Scientist: The starting design is a nanobody against a DUF1805 domain-containing protein from Bacillales.

Target: MISMSPILIDGKTFLAITVELPKTTLLAVTAEKGYIMCGALDVGLLNRKLKGRGIIAARAVGVKTIDELLSAPLESVTEEAEKIGVTKGMTGRSAMLKMFDI

Starting design: DVQLVESGGGLVQAGGSLRLSCAASGFTSNTLLIYWGRQAPGKGREWVSGIYWGTGSIYYASSVKGRFTISRDNAKNTLYLQMNNLKPEDTALYYCATVKRDPDDRLIEYRYWGQGTQVTVSS

Here is the predicted structure of the unmutated complex.
Amino acid sequence: MISMSPILIDGKTFLAITVELPKTTLLAVTAEKGYIMCGALDVGLLNRKLKGRGIIAARAVGVKTIDELLSAPLESVTEEAEKIGVTKGMTGRSAMLKMFDI
Amino acid sequence: DVQLVESGGGLVQAGGSLRLSCAASGFTSNTLLIYWGRQAPGKGREWVSGIYWGTGSIYYASSVKGRFTISRDNAKNTLYLQMNNLKPEDTALYYCATVKRDPDDRLIEYRYWGQGTQVTVSS
């Protein structure tokens, strides 16, 4: 099952995406210029081999729902995400707010 | 398989302290995270504090930062949460949890948690 829905964080609209696969659930919340994902995101790859794309992203591990992704501390962030103040340990919700006005 | 057993909960006055323990059955190389969560009656689960296994980095929810301290004793396979300056809002069932990655498929994560230990903070 794939579901997509708009969500509001502090009056700002983001897109929440859930993909239910066998034995796993993929989760993402995206803004125009950046996103957060569950543990499936390979942040190390983005920082090393895809650095030229300037990807603003972060991940949280051990999350099974969009609400959990928004509440959990970020385990890792891309270098471009750090430049706009998205840091390890902040919640996914806070990261999305920082991504909104960039 | 993973077993997590919490202890150290109880009734304490506001401003008091408690130390929670979580005895774990073995951490492995595919462990990603071990953490404390809590759930107040009628509310969703809240992340409190955690340790990322590979780096040892420690994180706290903003509501507990400066008051709670997470630590671990690897020789005893035990996670601790020292809770100081407790408030009635800290009243909840506290549970420890761990996240492990499937050794053969990085897309698959397993989450385990214990039954929890009750903390009640009276005013």

Numbering runs sequentially along each chain, not by an antibody scheme. How does the nanobody sit?

Colleague: All structures and outcomes here come from computation, with nothing measured experimentally. CDR1's Leu32 and Leu33 rest on target Val61. CDR3 runs along target Val61 through Lys64, reaches the loops around Lys23 and Ala40, and pairs its own Arg111 with target Glu68. CDR2 and framework Trp47 cover a patch formed by target Pro73, Glu75, Lys88 and Gly89.

Scientist: What does Tyr52 to Arg do in CDR2?

Colleague: It is predicted to bind far worse. Tyrosine hydrogen-bonds to the backbone of target Pro73 and lies against Glu75, whereas this variant has no reliable pose. A flexible, charged chain may be a poor replacement for the ring.

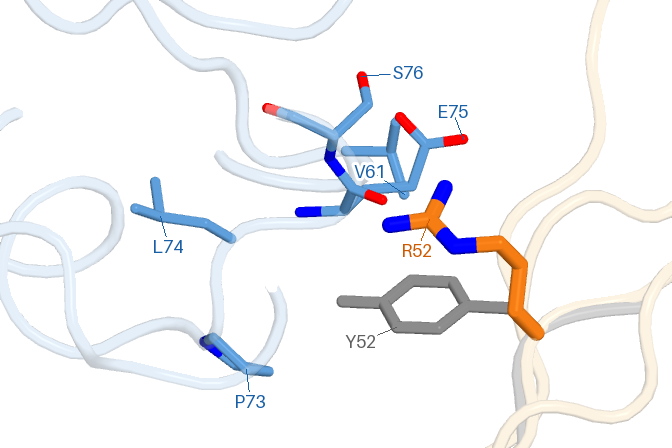
Tyr52 (gray) to Arg (orange), laid onto the earlier pose, with target Val61, Pro73, Leu74, Glu75 and Ser76 in blue. Throughout, dashed lines are the polar contacts of just the one model drawn; the text follows the consensus of the predictions, so the two can differ.

Scientist: And Ile108 to Arg in CDR3?

Colleague: The modelled interface deteriorates. Isoleucine leans on target Lys23, so arginine might bring like charges together, though its placement is too uncertain to tell.

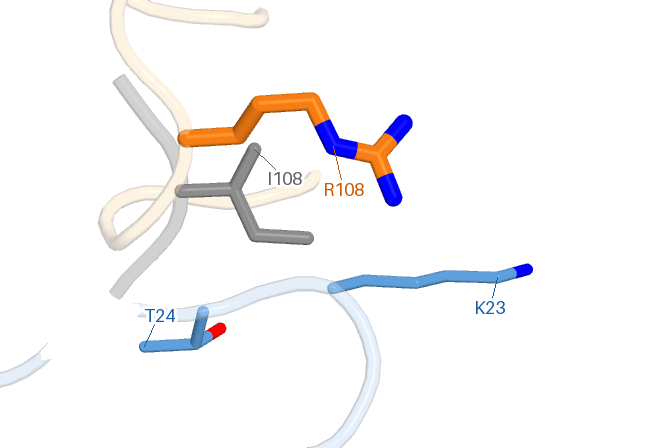
Ile108 to Arg, with target Lys23 and Thr24.

Scientist: What about Glu109 to Ile, next door?

Colleague: Predicted binding is far worse. Glutamate lies against target Val61 and hydrogen-bonds to the Gly62 backbone, while its own backbone bonds to target Lys64. Isoleucine's side chain cannot form hydrogen bonds, which may matter, but no dependable pose emerges.

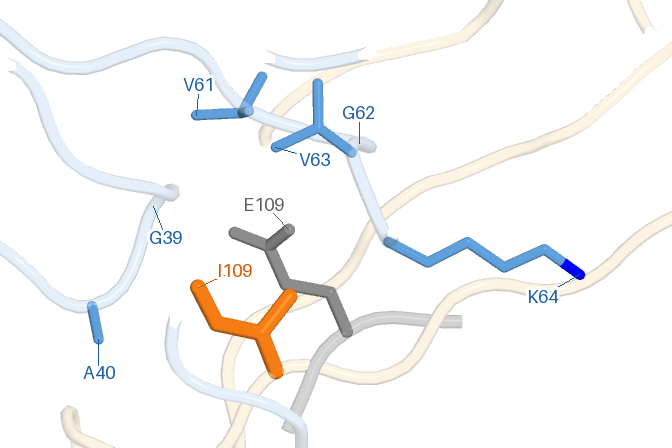
Glu109 to Ile, with target Gly39, Ala40 and Val61 through Lys64.

Scientist: And Glu109 to Asp?

Colleague: This is also predicted to bind far worse, with no settled pose. The charge stays but the chain is shorter, so reach toward target Gly62 may matter in this design.

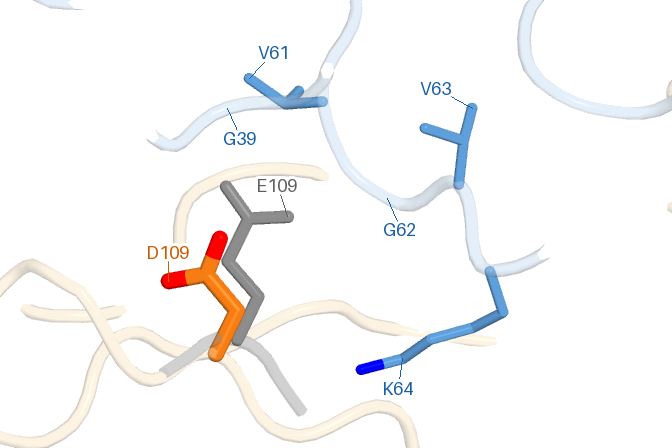
Glu109 to Asp, with target Gly39 and Val61 through Lys64.

Scientist: How does Tyr52 to Trp fare?

Colleague: The modelled interface deteriorates sharply. The larger ring may not fit where tyrosine meets target Pro73 and Glu75, although the variant cannot be placed with confidence.

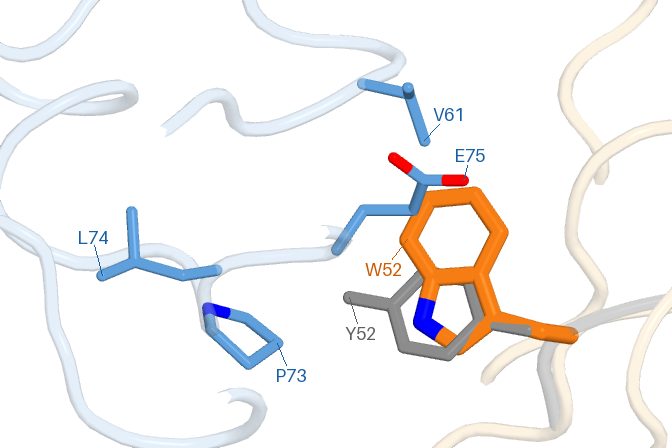
Tyr52 to Trp, laid onto the earlier pose, with target Val61 and Pro73 through Glu75.

Scientist: What about Leu33 to Phe in CDR1?

Colleague: It is predicted to bind much worse. Leucine sits against target Val61, and phenylalanine yields no trustworthy pose. Both are hydrophobic, so size or shape is the likelier problem.

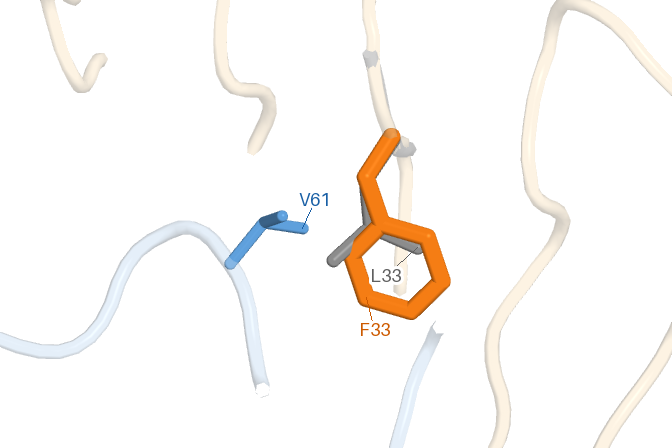
Leu33 to Phe, laid onto the earlier pose, with target Val61.

Scientist: And Thr55 to Asp in CDR2?

Colleague: This is predicted to bind far better and becomes the best design so far. Threonine has no steady target contact, while aspartate forms a salt bridge with target Lys88. Binder Ser57 also gains a hydrogen bond to that lysine, and binder Arg111 settles against target Lys64. Giving the lysine an opposite charge plausibly anchors CDR2.

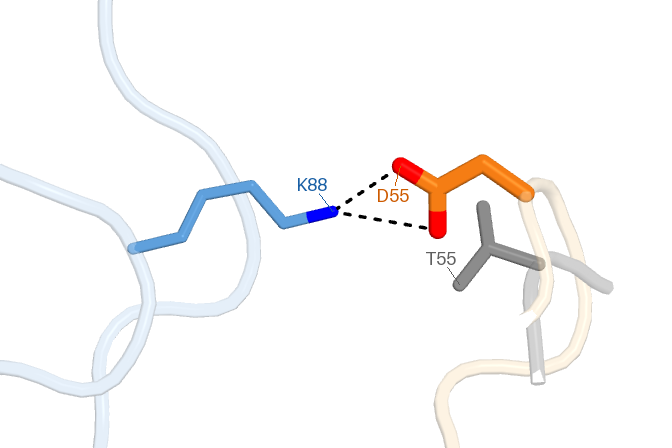
Thr55 to Asp, with target Lys88.

Scientist: With Asp55 carried forward, what does Glu109 to Asn do?

Colleague: The modelled interface deteriorates greatly. Asparagine keeps the backbone bond to target Lys64 but loses the contacts with Val61 and Gly62. Being both shorter and neutral seems to suit this site poorly.

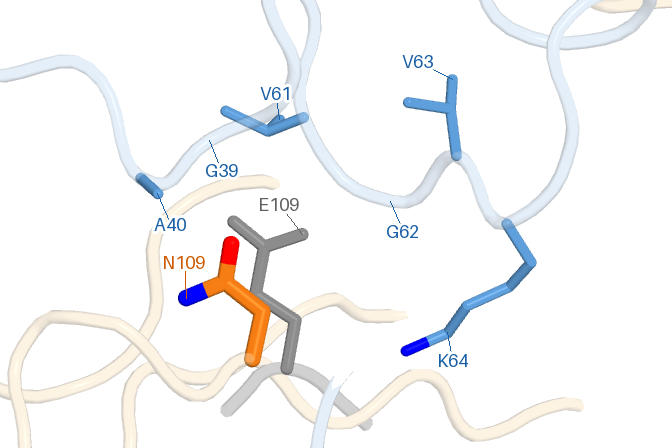
Glu109 to Asn, with target Gly39, Ala40 and Val61 through Lys64.

Scientist: What about Tyr52 to Phe?

Colleague: The modelled interface improves, making this the best design so far. In the Asp55 design, tyrosine hydrogen-bonds to the backbone of target Leu74 and touches Glu75. Phenylalanine gives up that bond but nestles among target Pro73, Leu74, Glu75, Lys88 and Gly89, while binder Val99 gains contact with target Val61. Losing the hydroxyl apparently lets the ring seat more snugly.

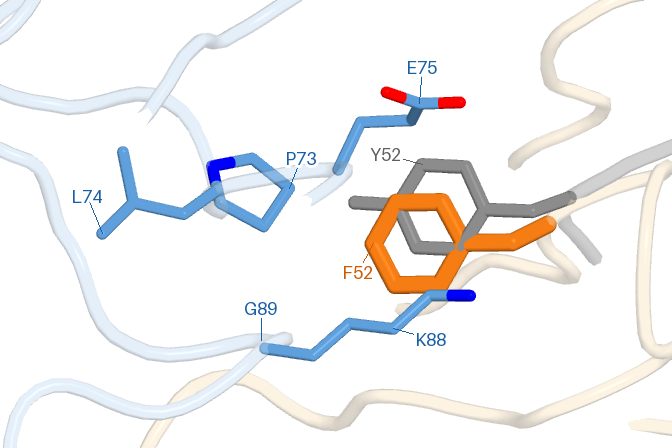
Tyr52 to Phe, with target Pro73 through Glu75, Lys88 and Gly89.

Scientist: Building on Phe52 and Asp55, how does Leu107 to Phe in CDR3 fare?

Colleague: Predicted binding is about the same, so leucine stays. Both residues touch target Ala40 and bond through their backbone to target Thr24, so the ring seems to add nothing.

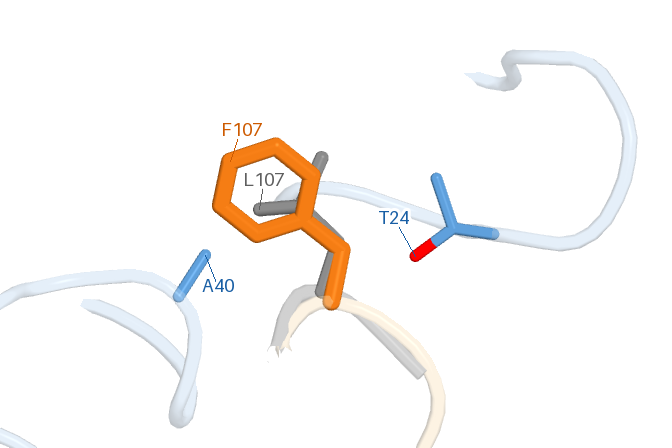
Leu107 to Phe, with target Thr24 and Ala40.

Scientist: And Tyr59 to Leu in CDR2?

Colleague: It is predicted to bind far worse. Leucine keeps tyrosine's contact with target Pro73 and adds Gly89. However, binder Trp47 loses target Ala72, and binder Phe52 loses target Leu74 and Gly89, suggesting that tyrosine helps position its neighbours.

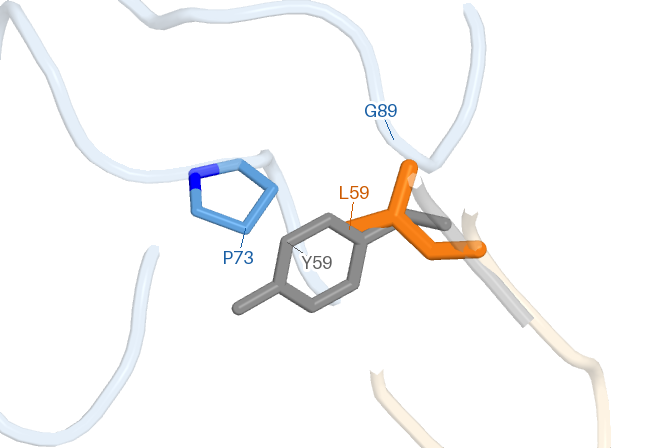
Tyr59 to Leu, with target Pro73 and Gly89.

Scientist: What does Asp55 to Glu do?

Colleague: The modelled interface deteriorates. Either acid forms the salt bridge with target Lys88, so the contacts do not explain the difference. The longer chain may cost more to hold still.

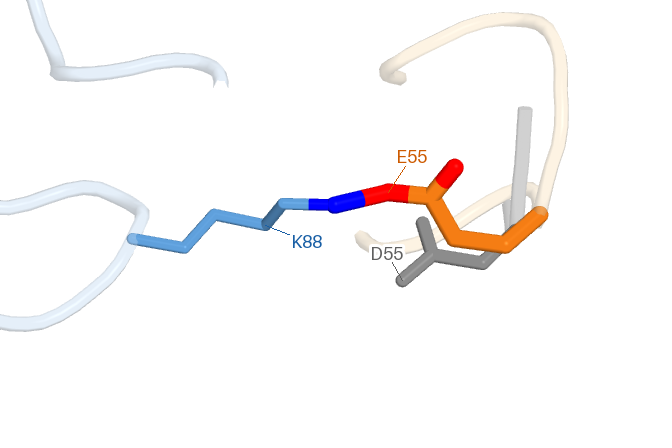
Asp55 to Glu, with target Lys88.

Scientist: What about Glu109 to Asp, now with Phe52 and Asp55 present?

Colleague: Predicted binding is essentially unchanged, and glutamate stays. Aspartate lacks glutamate's hydrogen bonds and only grazes target Gly39, Val61 and Gly62. This substitution is very costly in the starting design, so perhaps a better anchored CDR2 makes the loss tolerable.

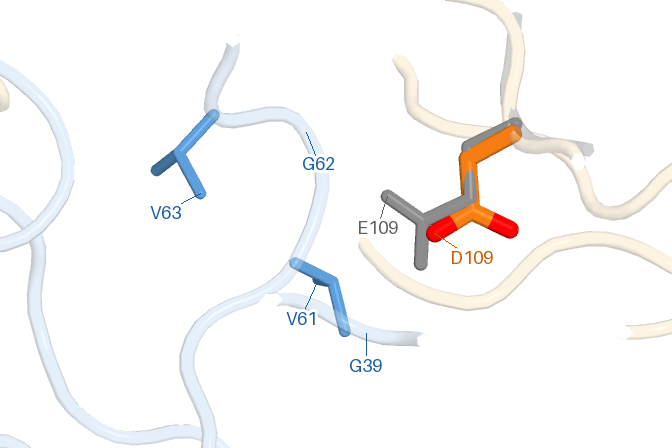
Glu109 to Asp, with target Gly39 and Val61 through Val63.

Scientist: How does binder Tyr59 to Arg fare?

Colleague: This variant is predicted to bind much worse. Arginine leaves target Pro73 for Lys88 and Gly89, hydrogen-bonding to the lysine's backbone. Binder Trp47 loses target Ala72 and binder Phe52 loses target Pro73, so the new bond apparently cannot repay the disturbed packing.

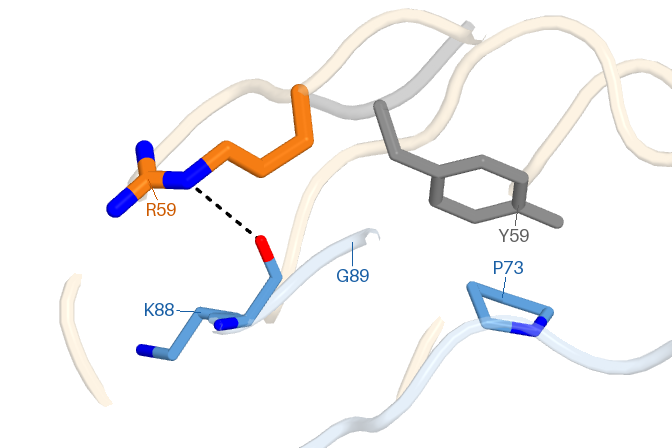
Tyr59 to Arg, with target Pro73, Lys88 and Gly89.

Scientist: And Arg106 to Tyr in CDR3?

Colleague: The modelled interface holds level, so arginine stays. It bonds to the backbones of target Ala40 and Leu41 and touches Asp42, but lies near the like charge of target Arg59. Tyrosine instead rests on target Ala40 and hydrogen-bonds to Arg59. The gains and losses may cancel.

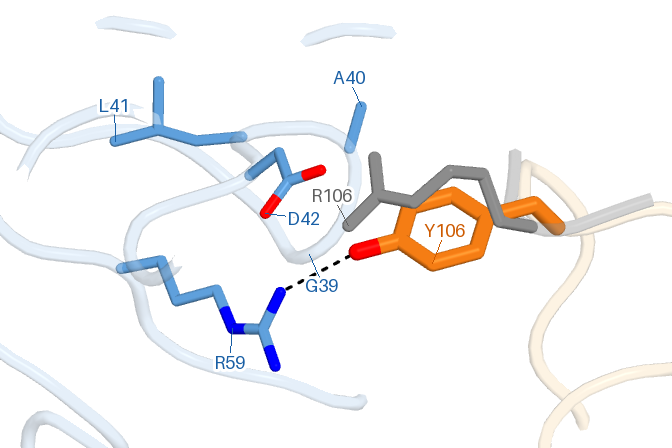
Arg106 to Tyr, with target Gly39 through Asp42 and Arg59.

Scientist: What about Ser57 to Asp in CDR2?

Colleague: It is predicted to bind about equally, and serine is kept. The hydrogen bond to target Lys88 becomes a salt bridge, while binder Phe52 loses target Pro73. With binder Asp55 already pairing that lysine, another acid may offer little.

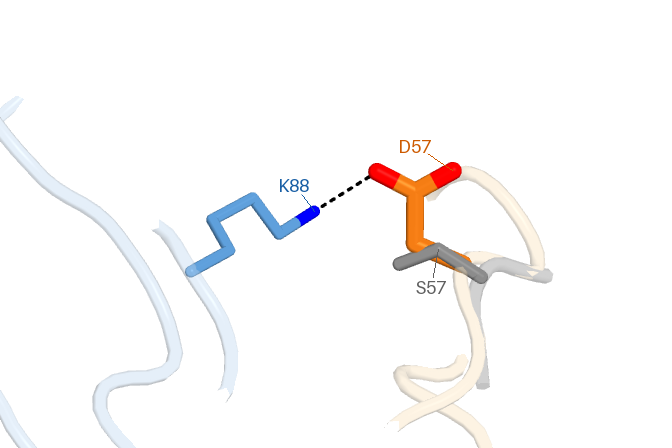
Ser57 to Asp, with target Lys88.

Scientist: What does Phe52 to Gln do?

Colleague: The modelled interface deteriorates severely. Of the target patch the ring covers, glutamine touches only Glu75. Binder Tyr59 gains target Lys88, but binder Trp47 loses target Ala72. A flexible polar chain seems unable to replace the ring's broad surface.

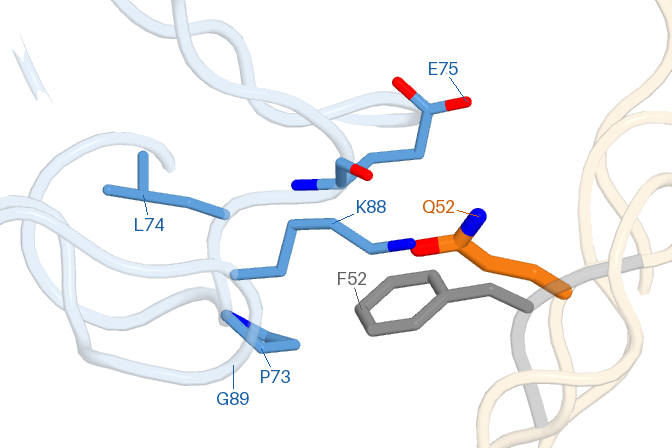
Phe52 to Gln, with target Pro73 through Glu75, Lys88 and Gly89.

Scientist: And Arg106 to Phe?

Colleague: Predicted binding hardly moves, and arginine remains. Phenylalanine merely brushes target Ala40, without the bonds to the target backbone. Removing the repulsion from target Arg59 may compensate, or this position may contribute little.

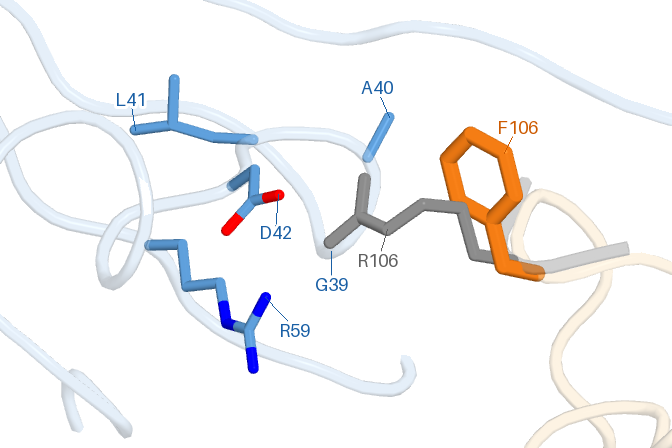
Arg106 to Phe, with target Gly39 through Asp42 and Arg59.

Scientist: How does Tyr59 to His fare?

Colleague: It is predicted to bind worse. Histidine shifts from target Pro73 to Lys88 and Gly89. Binder Trp47 again loses target Ala72, and binder Arg111 no longer presses against target Gly62. The smaller aromatic ring may fill tyrosine's role only in part.

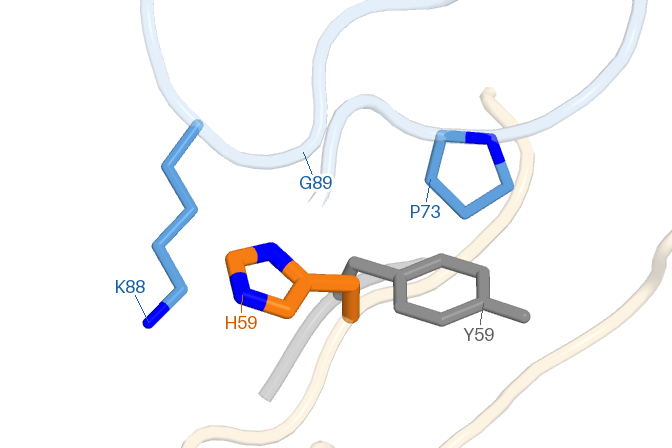
Tyr59 to His, with target Pro73, Lys88 and Gly89.

Scientist: Which design ranks best overall?

Colleague: The one carrying Thr55 to Asp and Tyr52 to Phe. It is predicted to bind far better than the start, with a confidently modelled interface.

Its sequence: DVQLVESGGGLVQAGGSLRLSCAASGFTSNTLLIYWGRQAPGKGREWVSGIFWGDGSIYYASSVKGRFTISRDNAKNTLYLQMNNLKPEDTALYYCATVKRDPDDRLIEYRYWGQGTQVTVSS

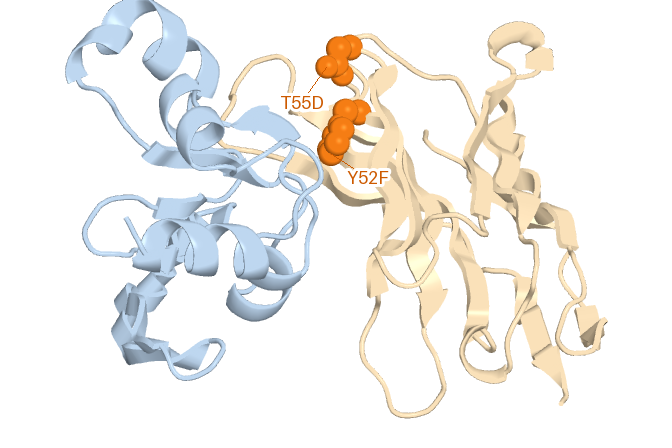
The final complex, with the target pale blue, the binder pale orange, and binder Phe52 and Asp55 as orange spheres.

Scientist: So what does this target want from a binder?

Colleague: The predictions favor a short acid at binder position 55 to pair with target Lys88, and a plain phenyl ring at 52 against the target's Pro73 and Lys88 loops. They favor tyrosine at binder position 59, where every replacement tried also costs binder Trp47 its contact with target Ala72. Around target Val61, they favor binder Leu33 and Glu109, with aspartate at 109 tolerated only in the design with the improved CDR2.

Binder positions 57, 106 and 107 accept the substitutions tried without predicted gain. The predictions argue against a bulkier ring or flexible polar chain at 52, phenylalanine at 33, arginine at 108, and the neutral isoleucine or asparagine at 109.